# Side-chain replacements in a minibinder against methylated-DNA--protein-cysteine methyltransferase

Target sequence: MTDPTDPTDPTDPTDPTGTLWTTLDSPLGTLLLRGEDDGTGRTLLTAVTAPGQKGAPAVPPPVRNHAPERFAAAAEQLTAYFAGELTAFSLPLAPTGTAFRQRIWQALDDIPYGTTVTYGQLAAAAGESPLAVRAVGGAVGANPLLVVRPCHRVIGANGSLTGFAAGVERKRMLLALESGAAGPLGALF

Starting binder sequence: MLKELLDRLSKKVEKIFPVRSPKNPKKIRLYWIFLPNGDFFIFPGDLSEEEVEKKIEKILEYLEKQ

Predicted structure:
């Protein structure tokens, strides 16, 4: 019998006992990976966050839910990505969000590795009116799956890097990796 | 080896983060190198430690002249 107010109920949305997690060291800092069992023993990835970023959890996840083995595929793909060896993720995902946000996040997947689009181009690609561009930007900034869903590939029409949940510096790092640049000064050496 | 490189450069770089291939964890694929001013560099992993150090020294010389 499940009770939605019971903090130990795995189906209660306020109960952390249903959320699996691990960490992964990375050039962006120690990433927090969170996921859920889909009922068959498969892990659905629900969040990837960098330290201190917008949307990172305020409290540490419960130790009892620490399950690094459940994230082996995600950890391998993220490691390969930061090694420059992976250009597209293939992982089961279940981010939480409105239908509008889910459409925007899915449109991110179509932005090719090593390329960028503007917020207006993303809006159009997602079937949204130009009047929705501010709302599209809000959805991009709310992406719970850092790196795995490539919100870092969305830039302002003037080239601005703002609007990225993990901050401008981390966005610049991901774009540099994908372009093959050695960093801001790499062209000099 | 990497510890010795880091010790020699510890006052000049913020962090050196080697990224290894998941299928061959003995092989460094990329070095991510962070400077205290917030700049970073990504070098190929097949560079020797001496080559990495030489490149970092050239970058720091350039920055001193700015």
């Amino acid at each position: 019998m499940t009770d939605p107010t019971d903090p130990t109920d795995p189906t209660d949305p306020t109960d952390p006992t249903g959320t699996l997690w691990t960490t992964l060291d990375s050039p962006l800092g120690t990433l927090l990976l969170r996921g859920e069992d889909d009922g068959t023993g498969r892990t659905l990835l629900t969040a990837v966050t960098a330290p201190g970023q917008k949307g990172a959890p305020a409290v540490p996840p419960p130790v009892r839910n620490h399950a690094p083995e459940r994230f082996a595929a995600a950890a391998e793909q993220l490691t390969a990505y930061f090694a420059g060896e992976l250009t597209a993720f293939s992982l089961p995902l279940a981010p939480t969000g409105t239908a509008f946000r889910q459409r925007i996040w899915q449109a991110l997947d179509d932005i090719p590795y090593g390329t960028t689009v503007t917020y207006g181009q993303l809006a159009a690609a997602a079937g949204e009116s130009p009047l929705a561009v501010r709302a599209v930007g809000g959805a991009v900034g709310a992406n719970p799956l850092l790196v795995v869903r490539p919100c870092h590939r969305v830039i302002g029409a003037n080239g601005s890097l703002t609007g990225f949940a993990a901050g401008v510096e981390r966005k610049r790092m991901l774009l540099a990796l994908e372009s093959g640049a050695a960093g801001p000064l790499g062209a000099l050496f | 080896m990497l510890k010795e490189l880091l010790d020699r450069l510890s006052k000049k770089v913020e962090k050196i983060f080697p990224v290894r291939s998941p299928k061959n964890p003995k092989k460094i694929r990329l070095y991510w190198i962070f400077l205290p001013n917030g700049d970073f560099f990504i070098f190929p992993g097949d560079l020797s430690e001496e080559e990495v150090e030489k490149k970092i020294e050239k970058i720091l010389e350039y920055l001193e002249k700015q």

All structures, and all judgments of whether a replacement strengthened or weakened binding, were computed rather than measured.

## Round 1: F17D/L30F/L63F

F17D/L30F/L63F greatly reduced predicted binding relative to the starting design, which remained the baseline. Binder F17 had rested against target D25, S26 and P27, L30 against target A83, and L63 against target L185. The variant could not be placed reliably. A carboxylate near target D25 may have been repelled, although its effect was not isolated.

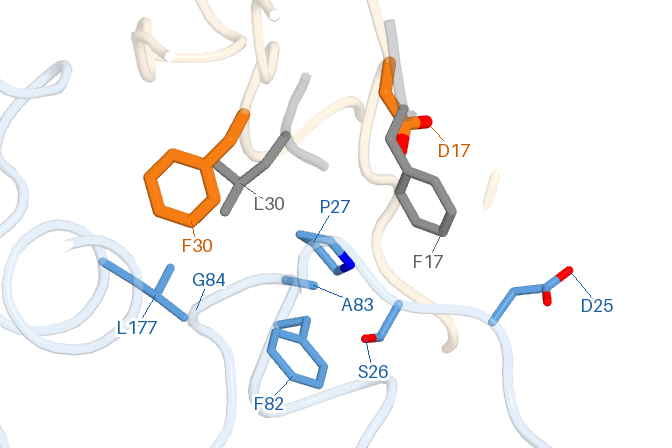
F17D and L30F near target D25, P27 and A83, with old side chains gray, new ones orange and target residues blue. Dashes in these pictures mark polar contacts in a single prediction; a bond that most other predictions lack is treated as absent in the text.

## Round 2: V19Y/P22K/I59V

V19Y/P22K/I59V scored far below the baseline in silico. Binder V19 had touched target F82 and A83, P22 had lain on target E76, T79 and A80, and I59 had met target F189. No dependable complex emerged, so crowding by the larger tyrosine was only a possibility.

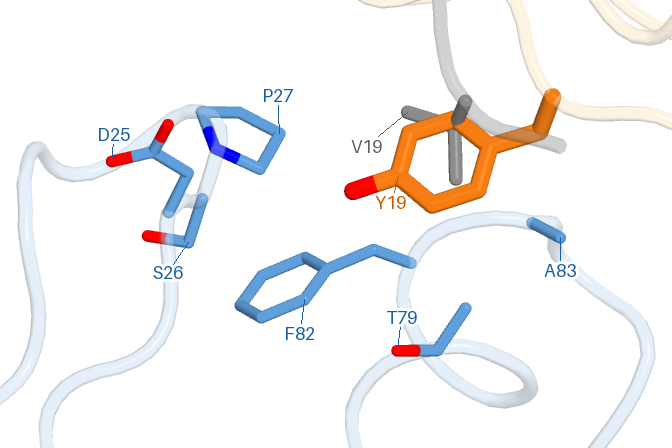
V19Y beside target F82 and A83.

## Round 3: F17N/I42V/I59F

F17N/I42V/I59F was predicted to be severely damaging. Binder I42 had contacted target L177 and shared a backbone hydrogen bond with target A182. Shortening it while removing the binder's F17 ring plausibly cost nonpolar packing, but the new arrangement was too uncertain to tell.

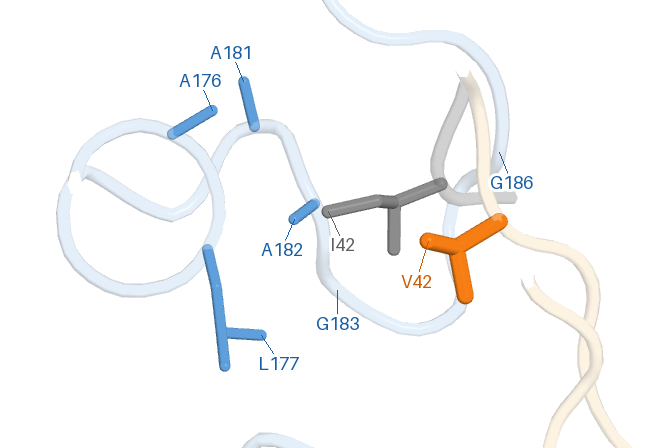
I42V beside target L177 and A182.

## Round 4: W32Y/D39E/K55Y

W32Y/D39E/K55Y greatly improved predicted binding and became the baseline. On the binder's second strand, Y32 kept tryptophan's contacts with target P27 and M173 and its hydrogen bond to the target F82 backbone, while packing against F82 in place of target L177. The smaller ring may have fitted this site better. Binder E39 and Y55 made no persistent contact, and some packing on target P184 and F189 disappeared, so the contacts did not readily explain the gain.

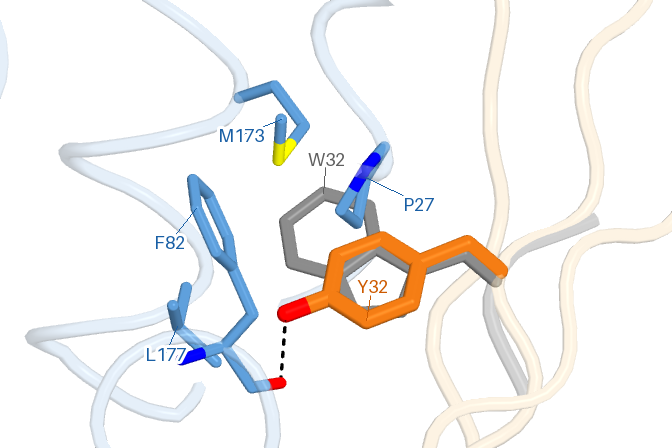
W32Y among target P27, F82, M173 and L177.

## Round 5: F40Y/F41E/I59V

Predicted affinity decreased sharply with F40Y/F41E/I59V. On the binder's third strand, Y40 and E41 gained hydrogen bonds to the backbone of target R172 and L185, respectively, and binder V59 also reached L185. These gains may not have repaid the cost of stripping water from polar groups, particularly the glutamate.

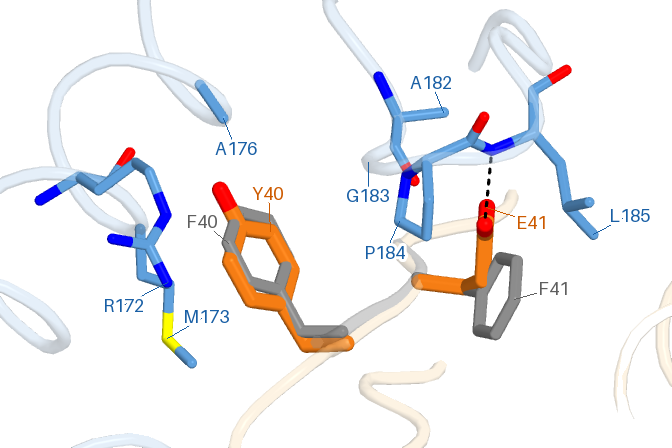
F40Y and F41E near target R172, M173 and L185.

## Round 6: L30F/E39S/F43Y

L30F/E39S/F43Y underperformed heavily in silico. Of the original binder residues, only L30 had consistently touched the target, at A83. Phenylalanine may have been too bulky there, but the variant had no trustworthy docked structure to confirm this.

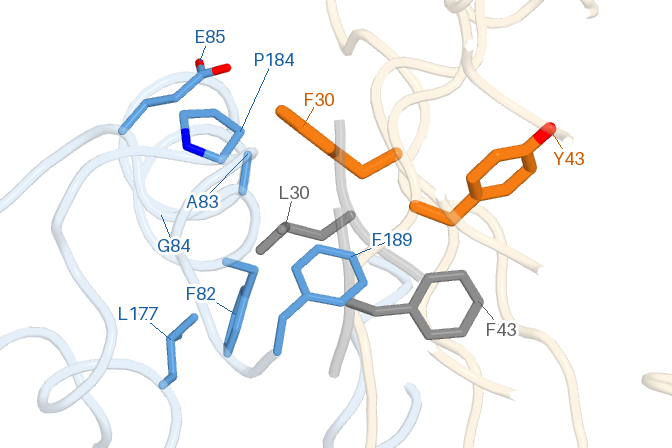
L30F and F43Y with target A83, P184 and F189.

## Round 7: V19A/R29K/S48P

V19A/R29K/S48P was predicted to be advantageous and was carried into the baseline. Binder K29 preserved arginine's packing on target A83 and its salt bridge to target E85. Binder A19 gave up most of valine's contact with target P27, F82 and A83, while P48 lay in a binder loop without lasting target contact. Proline might have stiffened that loop; the contacts themselves offered no explanation.

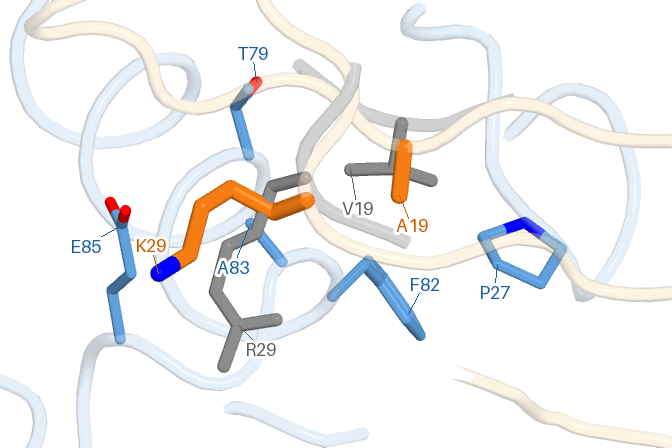
R29K and V19A near target F82, A83 and E85.

## Round 8: K15H/S21K/K58E

K15H/S21K/K58E strongly reduced predicted binding. Binder K21 lost serine's hydrogen bond to target E85, and neighboring P22 left target E76, T79 and A80, suggesting that serine had helped seat the loop. Binder K58, which touched target F189 in this baseline, lost that contact as glutamate, and H15 lost lysine's faint contact with target S26 and G29.

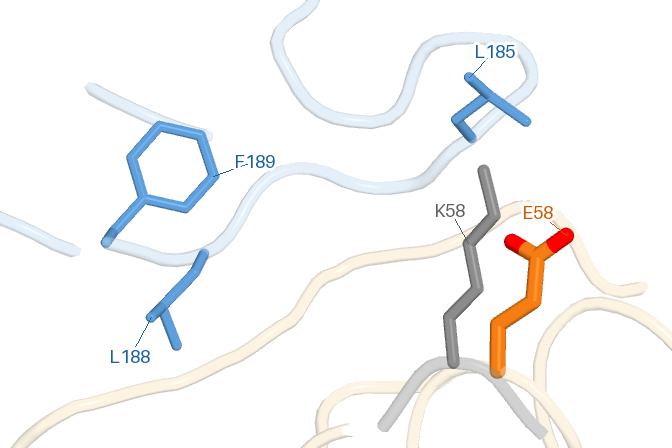
K58E near target L185, L188 and F189.

## Round 9: F17L/F40V/F43Y

F17L/F40V/F43Y was predicted to be highly damaging. Binder L17 kept target P27 but lost D25 and S26, while binder V40 kept target M173 but lost R172 and A176. Binder Y43 made no stable contact. The smaller aliphatic groups apparently could not span the surfaces that the rings had covered.

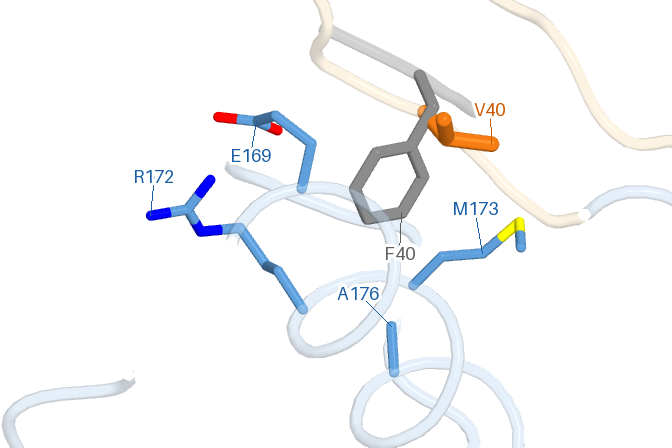
F40V beside target R172, M173 and A176.

## Round 10: K15Q/F41L/F43W

K15Q/F41L/F43W scored below the baseline in silico. Binder F41 had by now settled against target L185 and L188, whereas leucine reached only L188. Binder W43 gained target P184, and binder I42 exchanged target M173 for A182, seemingly without making up the loss.

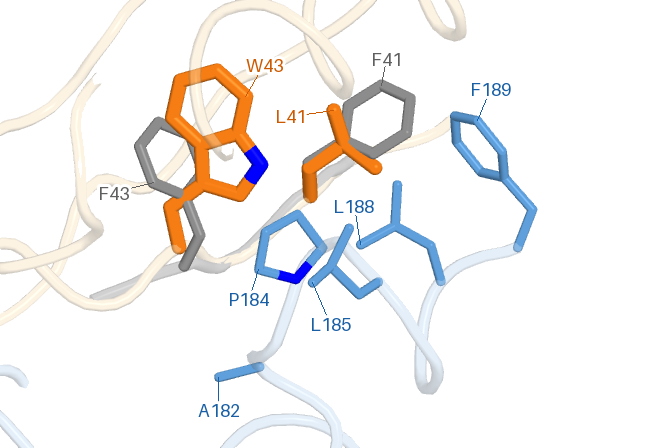
F41L and F43W near target P184, L185 and L188.

## Round 11: F40L/I42L/Y62W

Predicted affinity decreased with F40L/I42L/Y62W. Binder L40 retained only target M173, L42 held target L177 but lost M173, and W62 lost tyrosine's contact with target L188. All remained hydrophobic, which suggested that shape mattered as well.

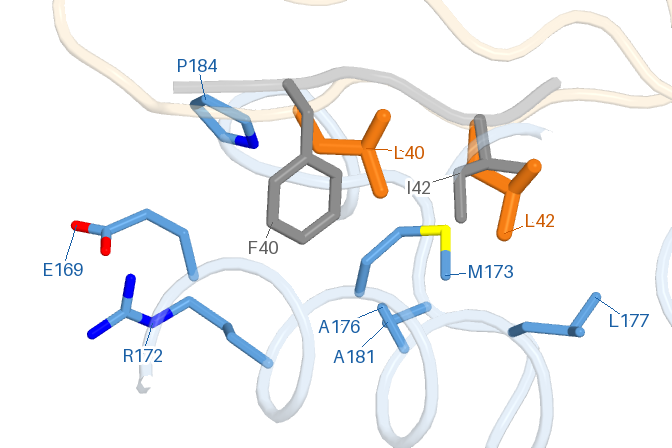
F40L and I42L near target M173, A176 and L177.

## Round 12: L30Y/F43Y/Y62F

L30Y/F43Y/Y62F underperformed by a wide margin in silico. Binder Y30 added target L177, Y43 reached target F189, and F62 moved from target L188 to P184 and L185. Binder E39 even formed a salt bridge with target R172. These added contacts left the decline unexplained.

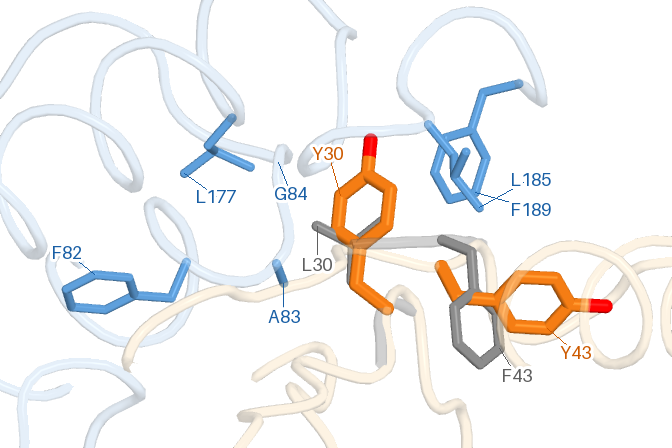
L30Y and F43Y with target A83, L177 and F189.

## Round 13: I42W/I59L/Y62W

I42W/I59L/Y62W markedly reduced predicted binding. Binder W42 kept target L177 but traded M173 for A181 and A182. Binder L59 met target L185, and W62 stayed on target L188, which binder F41 lost. The bulky indole at position 42 may have displaced the third strand.

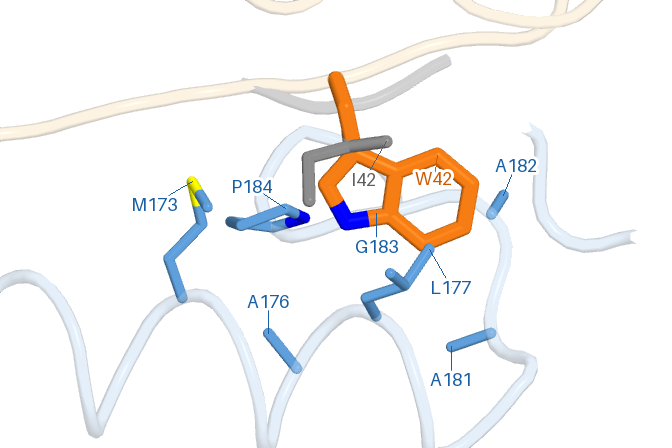
I42W among target M173, L177, A181 and A182.

## Round 14: L30G/Y32F/Y62F

L30G/Y32F/Y62F was predicted to be damaging. Lacking a hydroxyl, binder F32 lost the hydrogen bond to the target F82 backbone, although it still touched target P27 and M173. Binder G30 lost target A83 and binder F62 lost target L188, so the missing bond could not be blamed alone.

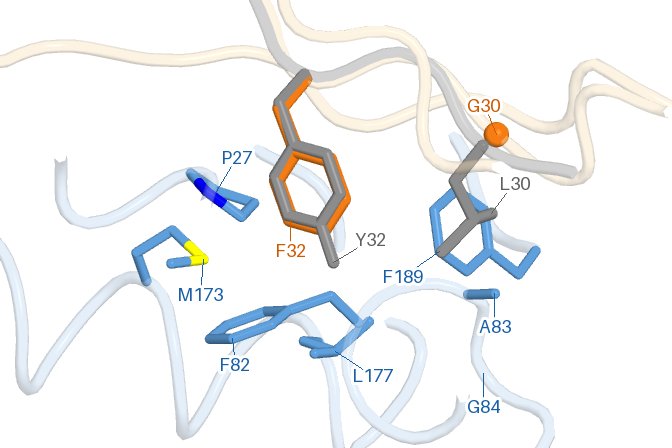
Y32F and L30G near target P27, F82 and A83.

## Round 15: F34Y/F40E/Y62I

Predicted affinity decreased steeply with F34Y/F40E/Y62I. Binder Y34 gained a hydrogen bond to the target P27 backbone, but binder E40 only grazed target E169, R172 and M173, and binder I62 lost target L188. Even with an arginine nearby, glutamate appeared a poor substitute for ring packing.

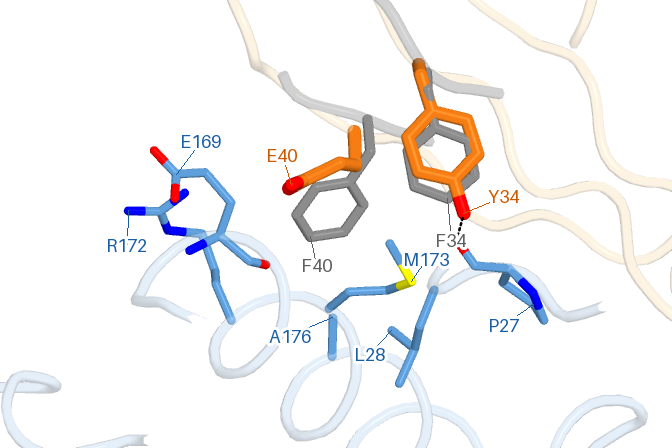
F40E and F34Y near target P27, R172 and M173.

## Round 16: F40I/F41L/I42T

F40I/F41L/I42T underperformed the baseline in silico. Binder I40 held only target M173, L41 lost target L185 and L188, and T42 lost target L177 and merely brushed M173. The third strand had probably become too lean to cover this nonpolar surface.

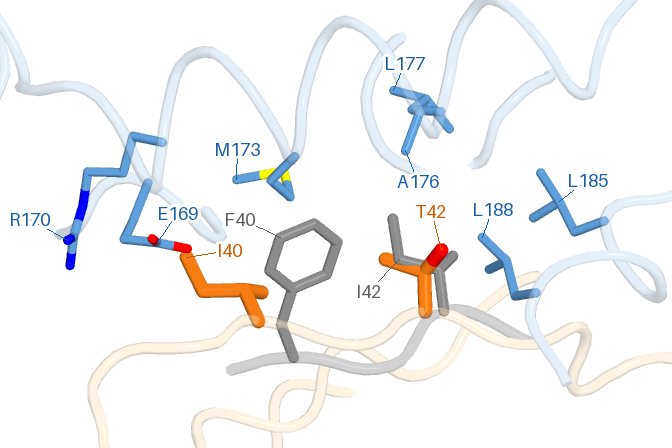
F40I and I42T near target M173, A176 and L177.

## Round 17: F17H/R20N/Y55F

F17H/R20N/Y55F reduced predicted binding. Binder H17 preserved the contacts with target D25, S26 and P27, and N20 stayed marginal. Binder Y55, which rested on target L185 and F189 in this baseline, kept only F189 as phenylalanine, and binder Y62 lost target L188. Either these losses or histidine's greater polarity could have contributed.

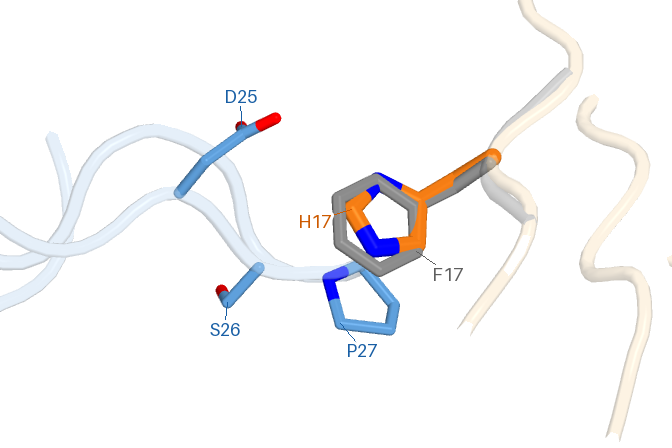
F17H beside target D25, S26 and P27.

## Round 18: R20S/K29L/F34Y

R20S/K29L/F34Y scored below the baseline in silico. Binder L29 still touched target A83 and E85 but could not form the salt bridge, and binder Y62 lost target L188. These losses may have outweighed the hydrogen bond from binder Y34 to the target P27 backbone.

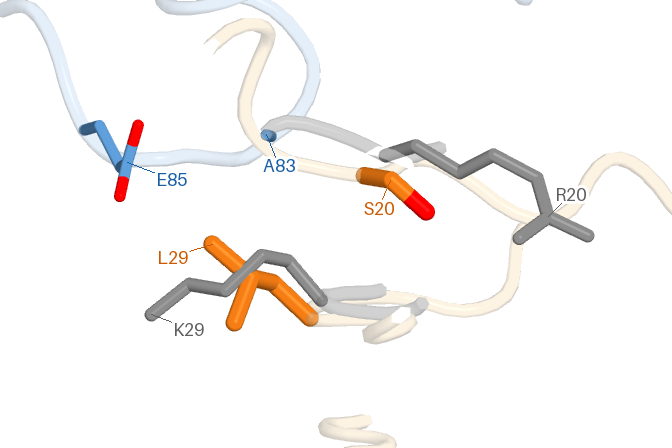
K29L and R20S near target A83 and E85.

## The design carrying V19A/R29K/W32Y/D39E/S48P/K55Y

The best design combined rounds 4 and 7. It scored far above the start in silico, with a confidently predicted interface.

Final sequence: MLKELLDRLSKKVEKIFPARSPKNPKKIKLYYIFLPNGEFFIFPGDLPEEEVEKYIEKILEYLEKQ

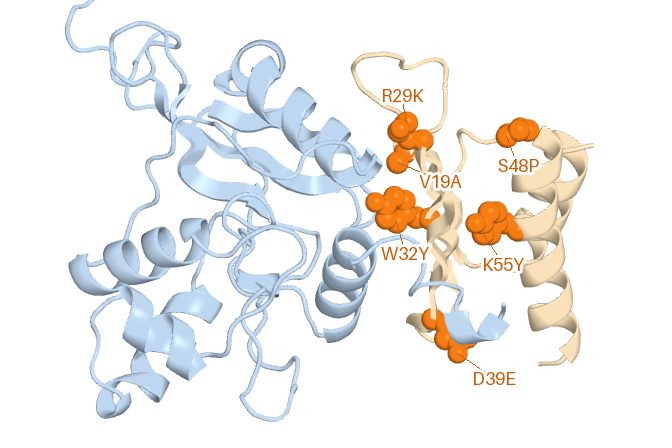
The final complex, with the target pale blue, the binder pale orange and side chains that differ from the start as orange spheres.

Because replacements were always tested in groups, preferences at single positions were inferences. The predictions favored a largely nonpolar sheet face on the binder: F17 over target D25–P27, a medium-sized L30 on target A83, F34 on target P27, F40 across target R172, M173 and A176, and a branched I42 on target M173 and L177. At binder position 32, they favored an aromatic ring able to donate a hydrogen bond to the target F82 backbone, with tyrosine in the best design.

Around this core, they favored a small hydrogen-bonding S21 and a positive residue 29 facing target E85, with binder P22 against the nearby target helix. Binder aromatics F41, Y55 and Y62, together with K58, covered target L185, L188 and F189.

The predictions disfavored every set that replaced binder F17 or F40 with a smaller or more polar residue, put a ring at position 30, or reshaped I42. Extra hydrogen bonds or contacts did not by themselves signal better predicted binding.